User: The target is the cyclin-dependent kinases regulatory subunit from Amniota, and the binder is an antibody Fv. How does the starting design sit on it?

Target: LRTIEWYRHVMLPKDIAKLVPKTHLMSESEWRNLGIQQSQGWVHYMTHESEPHILLFRRPPPKKPKK

Starting design: VH: EVQLLESGGGLVRPGGSLRLSCAASEFTFKYYDMVWVRQAPGKGLEWVSAIVFDGGRTYYADSVKSRFTISRDNSKNTLYLQMNSLRAEDTAVYYCARKGDLGSNDFDLWGRGTLVTVSS VL: QSVLTQPPSVSAAPGQKVAVSCSGSSSNIGYDYVSWYQQLPGTAPKLLIYDNNKRASGIPDRFSGSKSGTSATLGITGLQTGDEADYYCGTLDYSLDSLVFGGGTRLTVL

Co-folded model of the target and the binder:
Amino acid sequence: LRTIEWYRHVMLPKDIAKLVPKTHLMSESEWRNLGIQQSQGWVHYMTHESEPHILLFRRPPPKKPKK
Amino acid sequence: EVQLLESGGGLVRPGGSLRLSCAASEFTFKYYDMVWVRQAPGKGLEWVSAIVFDGGRTYYADSVKSRFTISRDNSKNTLYLQMNSLRAEDTAVYYCARKGDLGSNDFDLWGRGTLVTVSS
Amino acid sequence: QSVLTQPPSVSAAPGQKVAVSCSGSSSNIGYDYVSWYQQLPGTAPKLLIYDNNKRASGIPDRFSGSKSGTSATLGITGLQTGDEADYYCGTLDYSLDSLVFGGGTRLTVL
């Protein structure tokens, strides 16, 4: 079964949205350089093709310990 | 002002059903994950269920699994909890709450609650 | 009976400080981010602290949070009579696959 994960949407100004790479999901440094301010641990998950100014982030839970 | 308002609570016999609603206003409901949390009289908080922003994943506490169903209608800005096969231990105030934007487990907006009493 | 243990009550005088503890395990507090909630009498809970030690919007800096190992602590300084409330810790427990809250701590300001 899936562990609970949380999601958030971030709205970009349209001129900033044009700078979002289409070739890969952004790293933390990349989205911080675009001016997005949020806690660490948020992972860029999706950008909708029909709404390119809206970014979807997820926050994975910490990895479970092995032992 | 941003708000959540629960409704649908009441008195019901064991084995009965109720459907709770949580109306959201003044924020873009469809972007937010949501939870139900309950509080029995004089007791602490107990998580009941969670649903992601688009309804694609749902989660339930073991105590309510198979009896309760969380759902949402984003076109109506409304969260629901269908409660079936109710038991005395389900008696509680039921809150809906919004998962906030900044961290994990940060429920930053709560409704005022609706009371469910399960009694013969 | 919650897997997160809080003292049932704490008290201190106005202007003083108090700490509220939350004791758990490696499957919860030792695993995931901790949040804290204030519940004033007759009201819904209000978020105070998220991500172990970060204050929610509008929360004064006399509220603080910390986490060490499998325990978390909410600190309140400069106590005011309006701080009299129940306080809850919360986090994810991966063994239960559930969000869990502590049993709550009643703060009395004498």
């Amino acid at each position: 079964l899936r562990t609970i994960e949380w999601y958030r949407h971030v709205m970009l100004p349209k001129d900033i949205a044009k700078l979002v790479p289409k070739t890969h999901l952004m790293s933390e440094s990349e989205w911080r350089n675009l001016g997005i301010q949020q806690s660490q641990g948020w992972v860029h998950y999706m950008t909708h093709e029909s709404e390119p100014h809206i970014l979807l982030f997820r926050r994975p839970p910490p990895k479970k310990p092995k032992k | 002002e941003v708000q959540l308002l629960e409704s649908g609570g009441g008195l019901v016999r064991p084995g009965g059903s109720l459907r709770l609603s949580c109306a959201a206003s003044e924020f873009t409901f469809k972007y937010y994950d949501m939870v139900w949390v309950r509080q029995a009289p004089g007791k602490g908080l107990e998580w009941v269920s969670a649903i992601v922003f688009d309804g694609g994943r749902t989660y339930y506490a073991d105590s309510v699994k198979s009896r309760f169903t969380i759902s949402r209608d984003n076109s109506k800005n409304t969260l629901y909890l269908q409660m079936n096969s109710l038991r005395a231990e389900d008696t509680a105030v039921y809150y809906c709450a919004r998962k906030g934007d900044l961290g994990s487990n940060d429920f930053d907006l709560w409704g005022r609650g609706t009371l469910v009493t399960v009694s013969s | 009976q919650s897997v997160l243990t809080q003292p049932p009550s704490v008290s201190a005088a106005p202007g003083q400080k108090v700490a509220v503890s939350c004791s758990g395990s490696s499957s919860n507090i030792g695993y995931d981010y901790v949040s804290w909630y204030q519940q004033l009498p007759g009201t819904a809970p209000k978020l105070l602290i998220y991500d172990n030690n970060k204050r929610a919007s509008g929360i004064p800096d006399r509220f603080s949070g910390s986490k060490s190992g499998t325990s978390a602590t909410l600190g309140i300084t400069g106590l005011q009579t309006g701080d009299e409330a129940d306080y809850y810790c919360g986090t994810l427990d991966y063994s239960l696959d559930s969000l869990v809250f502590g049993g709550g701590t009643r703060l009395t300001v004498l």

Expert: The heavy chain (HC) covers the target's strand around Trp6, Tyr7, Arg8 and His9. The light chain (LC) meets target Ile4, Arg59 and the proline- and lysine-rich tail. Numbering is sequential along each chain, not an antibody scheme. All structures and effects here are computed, not measured, by comparing predicted interfaces. Each mutant is judged against the parent sequence, the best design so far.

User: HC Asp33, in CDR-H1, touches target Trp6 and hydrogen-bonds to the Tyr7 backbone. Does Asp33Phe gain or lose affinity?

Expert: It is predicted to lose a great deal, and no reliable pose emerges. Phenylalanine cannot make that bond and probably crowds the site.

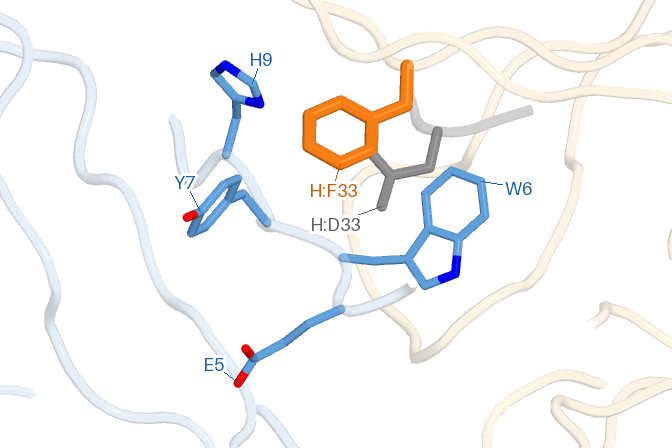
HC Asp33Phe near target Trp6 and Tyr7, with the old side chain gray, the new orange and target residues blue. In every panel, a dashed line is a polar contact in that particular model; the discussion ignores those that don't recur across predictions.

User: LC Leu92, in CDR-L3, rests against target Ile4. Is Leu92Ile likely to reinforce the interaction?

Expert: Yes, it is predicted to, and this mutant becomes the parent sequence. Isoleucine keeps the Ile4 contact, while LC Tyr33 gains target Pro62 and some other contacts lapse. Earlier branching may fit better, though the contacts don't settle it.

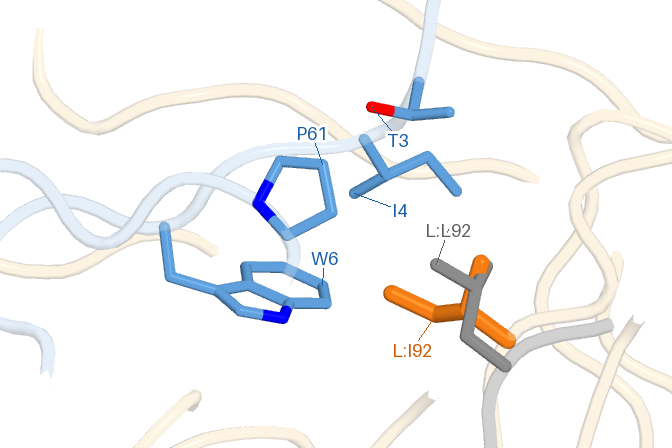
LC Leu92Ile near target Ile4 and Trp6.

User: HC Tyr59, in CDR-H2, also lies against target Ile4. Does Tyr59Arg hurt binding?

Expert: Yes, severely in the prediction, leaving no trustworthy pose. A flexible cation is probably a poor replacement for a ring beside this hydrophobic residue.

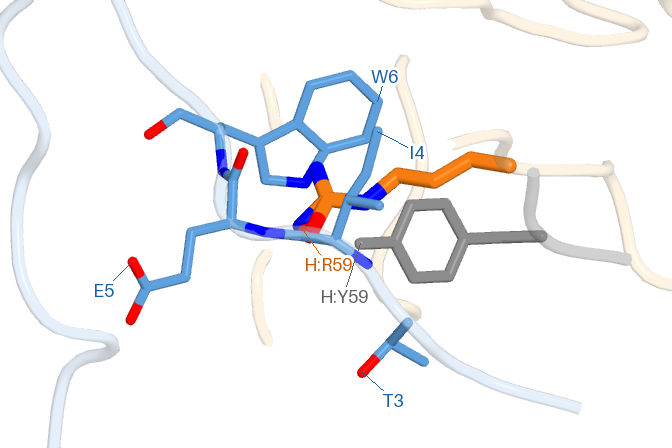
HC Tyr59Arg near target Ile4 and Glu5.

User: HC Asp101, in CDR-H3, hydrogen-bonds through its backbone to target Arg8. Is binding worse or better with Asp101Tyr?

Expert: Far worse, as modelled, although the bond survives and the ring touches Arg8. Losing negative charge near that arginine may outweigh the added packing.

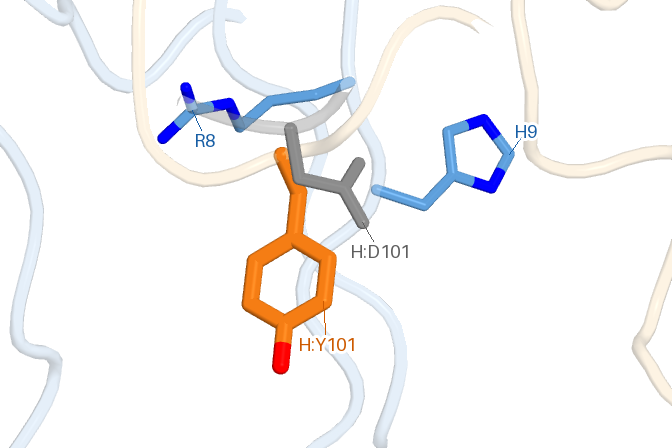
HC Asp101Tyr near target Arg8 and His9.

User: HC Phe107, in CDR-H3, contacts target Trp6. Does Phe107Leu gain or lose affinity?

Expert: Neither; predicted affinity is about conserved, so the parent sequence stays. Leucine makes no lasting target contact, but LC hydrogen bonds to target Ser39 and Thr3 appear and may compensate.

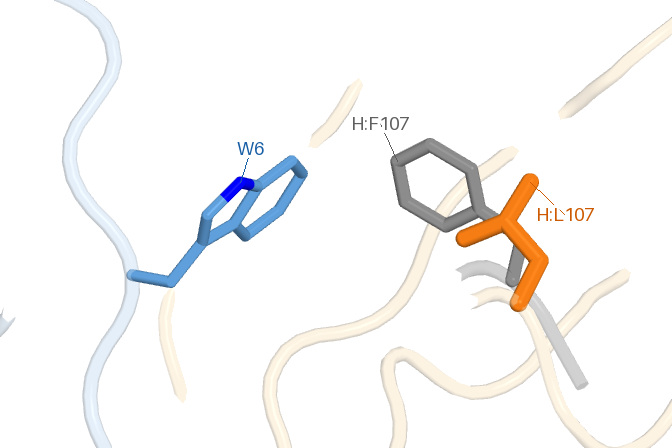
HC Phe107Leu near target Trp6.

User: HC Tyr31, in CDR-H1, lies against target His9 and Met11, and its backbone bonds to His9. Is Tyr31Thr likely to reinforce the interaction?

Expert: No, it is predicted to undermine it. Threonine still touches His9 but loses Met11 and the backbone bond, probably because it is too short to span the patch.

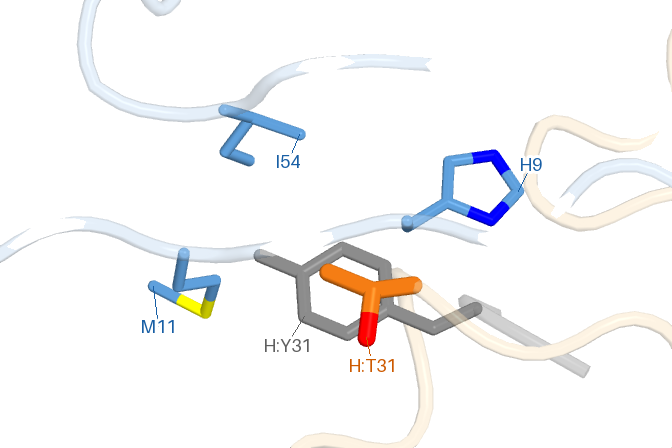
HC Tyr31Thr near target His9, Met11 and Ile54.

User: HC Ser104, in CDR-H3, hydrogen-bonds to target Arg59. Does Ser104Lys hurt binding?

Expert: Yes, predicted binding weakens. Lysine lies against target Trp6 instead, and the salt bridge from LC Asp51 to Arg59 disappears. Repulsion from the arginine is a likely cause.

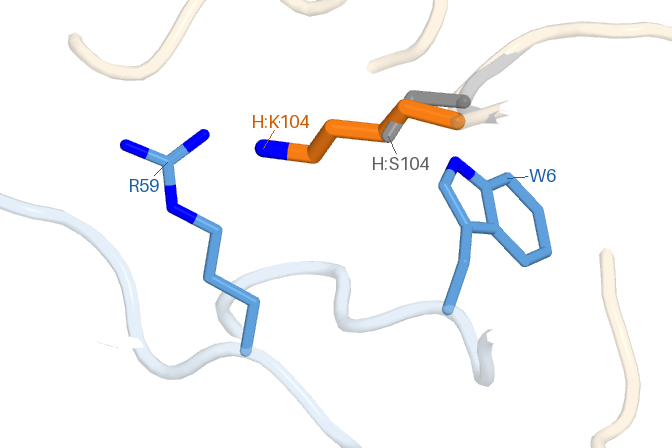
HC Ser104Lys near target Trp6 and Arg59, with the old binder overlaid on the new pose.

User: HC Asp33 now touches both target Trp6 and Tyr7, keeping its hydrogen bond. Is binding worse or better with Asp33Ile?

Expert: Far worse in the prediction, with no dependable pose. Isoleucine is smaller than phenylalanine yet equally nonpolar, suggesting that the hydrogen bond matters.

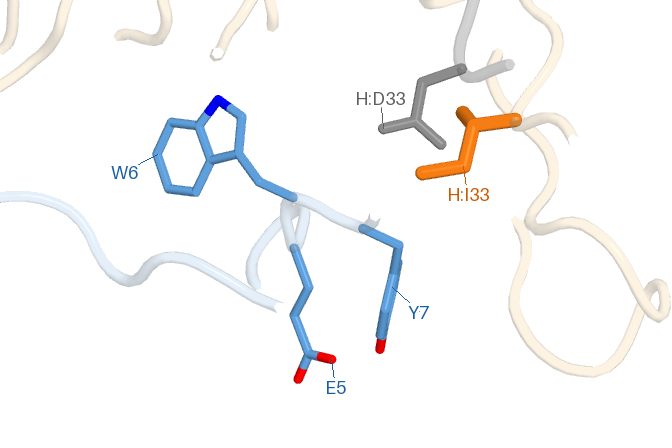
HC Asp33Ile near target Trp6 and Tyr7.

User: Back at HC Tyr31, beside target His9 and Met11, does Tyr31Pro gain or lose affinity?

Expert: It is predicted to lose affinity. Proline touches target His9 and Ile54 but, like threonine, gives up Met11 and the backbone bond. The ring's reach seems useful.

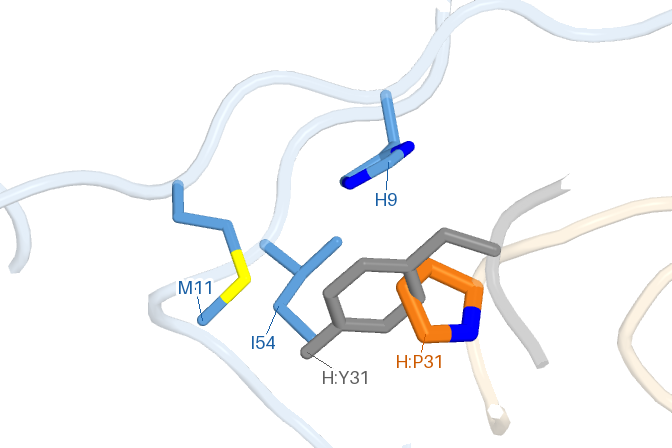
HC Tyr31Pro near target His9, Met11 and Ile54.

User: Is Asp33Tyr, replacing the HC partner of the target Tyr7 backbone, likely to reinforce the interaction?

Expert: No, the modelled interaction is badly undermined. Tyrosine still touches target Trp6 and Tyr7 but bonds to the Glu5 backbone instead, while HC Val35 loses Trp6 and HC Val52 loses Tyr7. The site appears to need a compact hydrogen-bond acceptor.

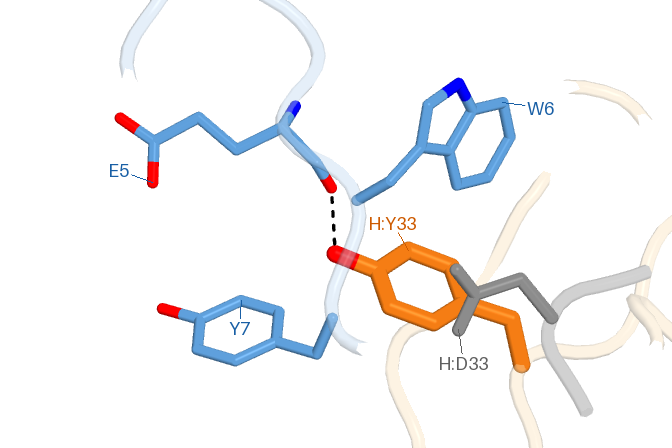
HC Asp33Tyr near target Glu5, Trp6 and Tyr7.

User: LC Tyr94, in CDR-L3, only grazes target Leu1 in the parent sequence. Does Tyr94Phe hurt binding?

Expert: No, predicted binding is essentially unchanged, and the substitution isn't kept. Phenylalanine rests against target Lys64; the hydroxyl seems dispensable in this pose.

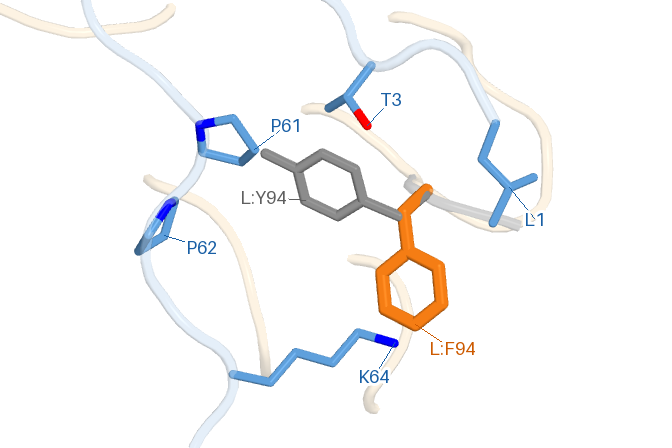
LC Tyr94Phe near target Leu1 and Lys64.

User: Is binding worse or better with Tyr94Val, at that same lightly engaged LC position?

Expert: Neither, as modelled, so tyrosine stays. Valine just brushes target Pro61, suggesting that the ring also contributes little here.

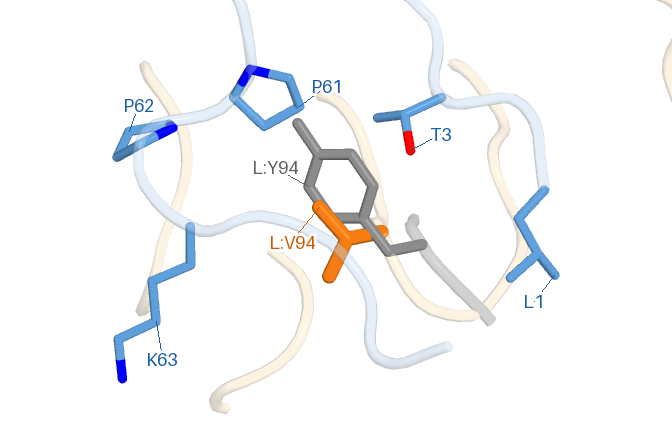
LC Tyr94Val near target Leu1 and Pro61.

User: HC Ser104 still hydrogen-bonds to target Arg59. Does Ser104Asp gain or lose affinity?

Expert: It is predicted to gain affinity and becomes the parent sequence. Aspartate forms a salt bridge with Arg59 and hydrogen bonds to target Ser39 and Trp42, while its backbone bonds to Trp6. Together with the lysine result, this points to charge complementarity.

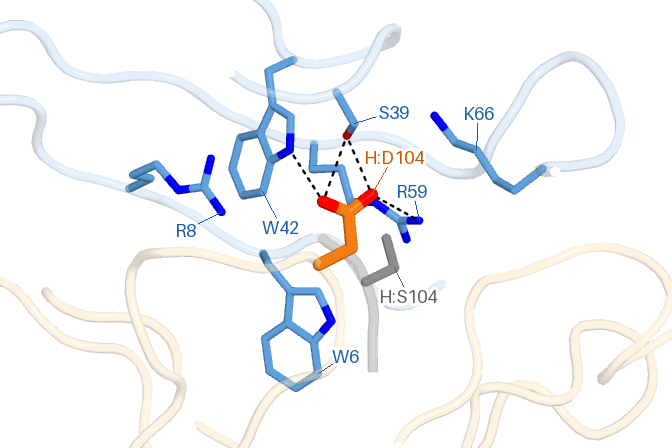
HC Ser104Asp near target Trp6, Ser39, Trp42 and Arg59.

User: LC Asn52, in CDR-L2, now hydrogen-bonds to the backbone of target Lys67. Is Asn52Asp likely to reinforce the interaction?

Expert: No, it is predicted to undermine it greatly. Aspartate holds no steady target contact, and HC contacts rearrange, with Asp104 losing target Ser39. The added charge may favor another pose, but the cause is unclear.

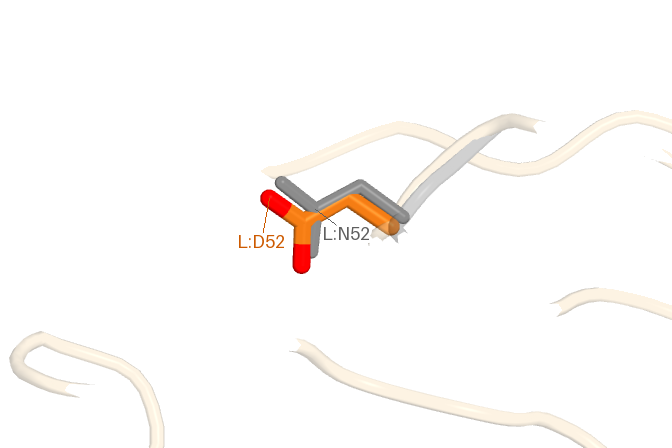
LC Asn52Asp, with the old binder overlaid on the new pose and no target residue near enough to draw.

User: LC Tyr31, in CDR-L1, lies along target Pro62, Lys64 and Pro65, bonding to the backbone at Pro62, Lys63 and Lys66. Does Tyr31Glu hurt binding?

Expert: Yes, heavily in the prediction. Glutamate only skims Pro62 and Lys63. Despite its lysines, the tail apparently needs a ring here more than an opposite charge.

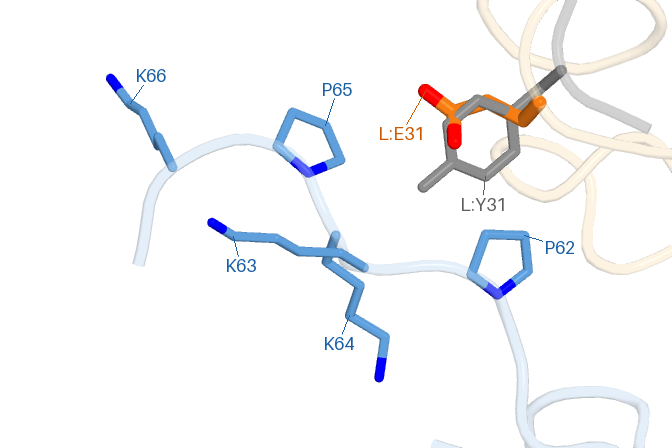
LC Tyr31Glu beside target Pro62 through Lys66.

User: Returning to LC Asn52 and its bond to the target Lys67 backbone, is binding worse or better with Asn52Tyr?

Expert: Better, as modelled, making this the parent sequence. Tyrosine hardly touches target Lys67, so asparagine's bond seems dispensable. Elsewhere, HC Asp104 gains a salt bridge to target Lys66, HC Gly100 bonds to target Arg8, and LC Lys67 bonds to the backbone of target Lys67. The benefit is probably indirect.

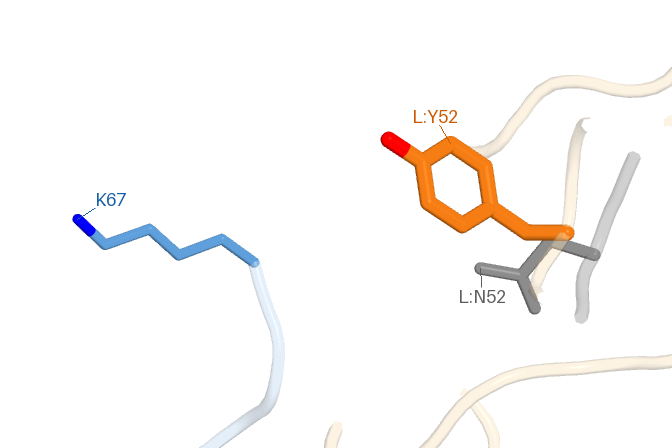
LC Asn52Tyr near target Lys67.

User: LC Tyr33, in CDR-L1, now rests against target Lys66. Does Tyr33His gain or lose affinity?

Expert: It is predicted to lose affinity. Histidine keeps that contact, but LC Lys67 loses its bond to target Lys67, and HC Tyr59 loses target Arg2. The smaller ring may support the tail less well.

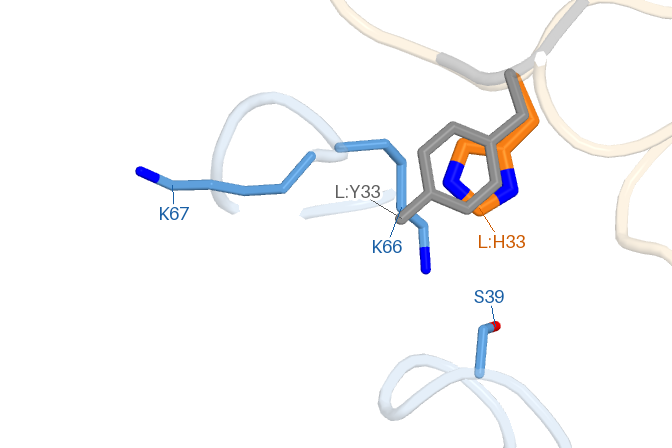
LC Tyr33His near target Ser39, Lys66 and Lys67.

User: HC Asn105, in CDR-H3, hydrogen-bonds to target Trp6. Is Asn105Gly likely to reinforce the interaction?

Expert: No, the predicted interaction is much weaker. Glycine scarcely reaches Trp6, and HC Gly100 loses its bond to target Arg8. Removing the side chain probably both costs an anchor and loosens the loop.

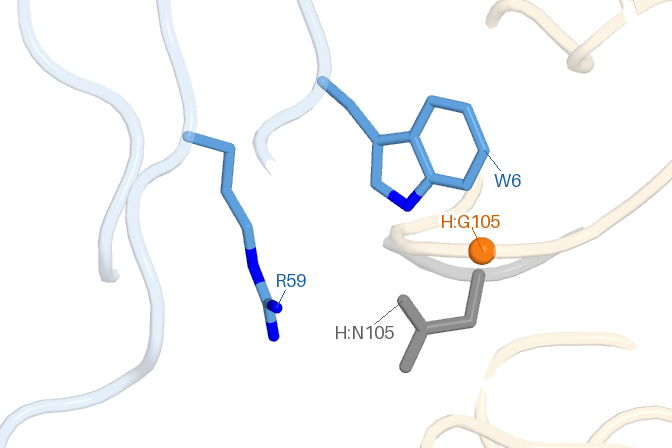
HC Asn105Gly near target Trp6 and Arg59.

User: Which design comes out best overall?

Expert: The one carrying LC Leu92Ile, HC Ser104Asp and LC Asn52Tyr. It is predicted to bind far better than the start, with a confidently modelled interface.

Final design: VH: EVQLLESGGGLVRPGGSLRLSCAASEFTFKYYDMVWVRQAPGKGLEWVSAIVFDGGRTYYADSVKSRFTISRDNSKNTLYLQMNSLRAEDTAVYYCARKGDLGDNDFDLWGRGTLVTVSS VL: QSVLTQPPSVSAAPGQKVAVSCSGSSSNIGYDYVSWYQQLPGTAPKLLIYDYNKRASGIPDRFSGSKSGTSATLGITGLQTGDEADYYCGTIDYSLDSLVFGGGTRLTVL

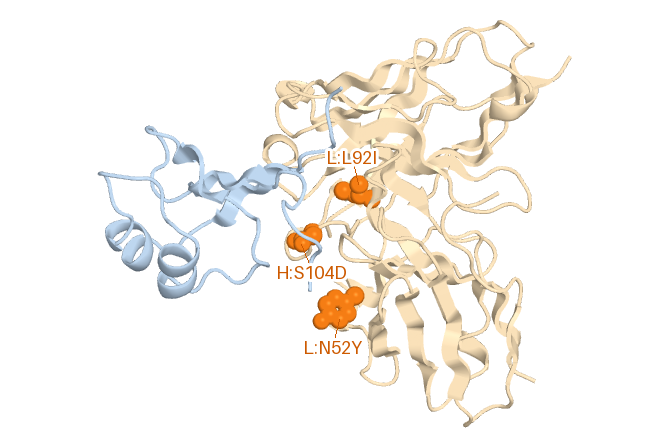
The final complex, with the target pale blue, the binder pale orange and side chains differing from the start as orange spheres.

User: What does this target want from a binder?

Expert: Along the target's Trp6 to His9 strand, the predictions favor compact polar anchors: aspartate at HC 33 for the Tyr7 backbone, asparagine at HC 105 for Trp6, and aspartate at HC 101 near Arg8. They also favor aspartate at HC 104, facing target Arg59 and Lys66.

Around these, they favor tyrosines: HC 31 over target His9 and Met11, HC 59 against Ile4, and LC 31 and 33 along the tail. Isoleucine at LC 92 suits target Ile4, and tyrosine at LC 52 seems to help indirectly. HC 107 and LC 94 tolerated the substitutions tried, though before the later gains.

The predictions argue against bulky or nonpolar residues at HC 33, positive charge at HC 59 or 104, stripping the HC 105 side chain and shrinking the contacting tyrosines. Although the target's surface here is basic, added acids help only when well placed: the predictions favor one at HC 104 and strongly disfavor them at LC 31 and 52.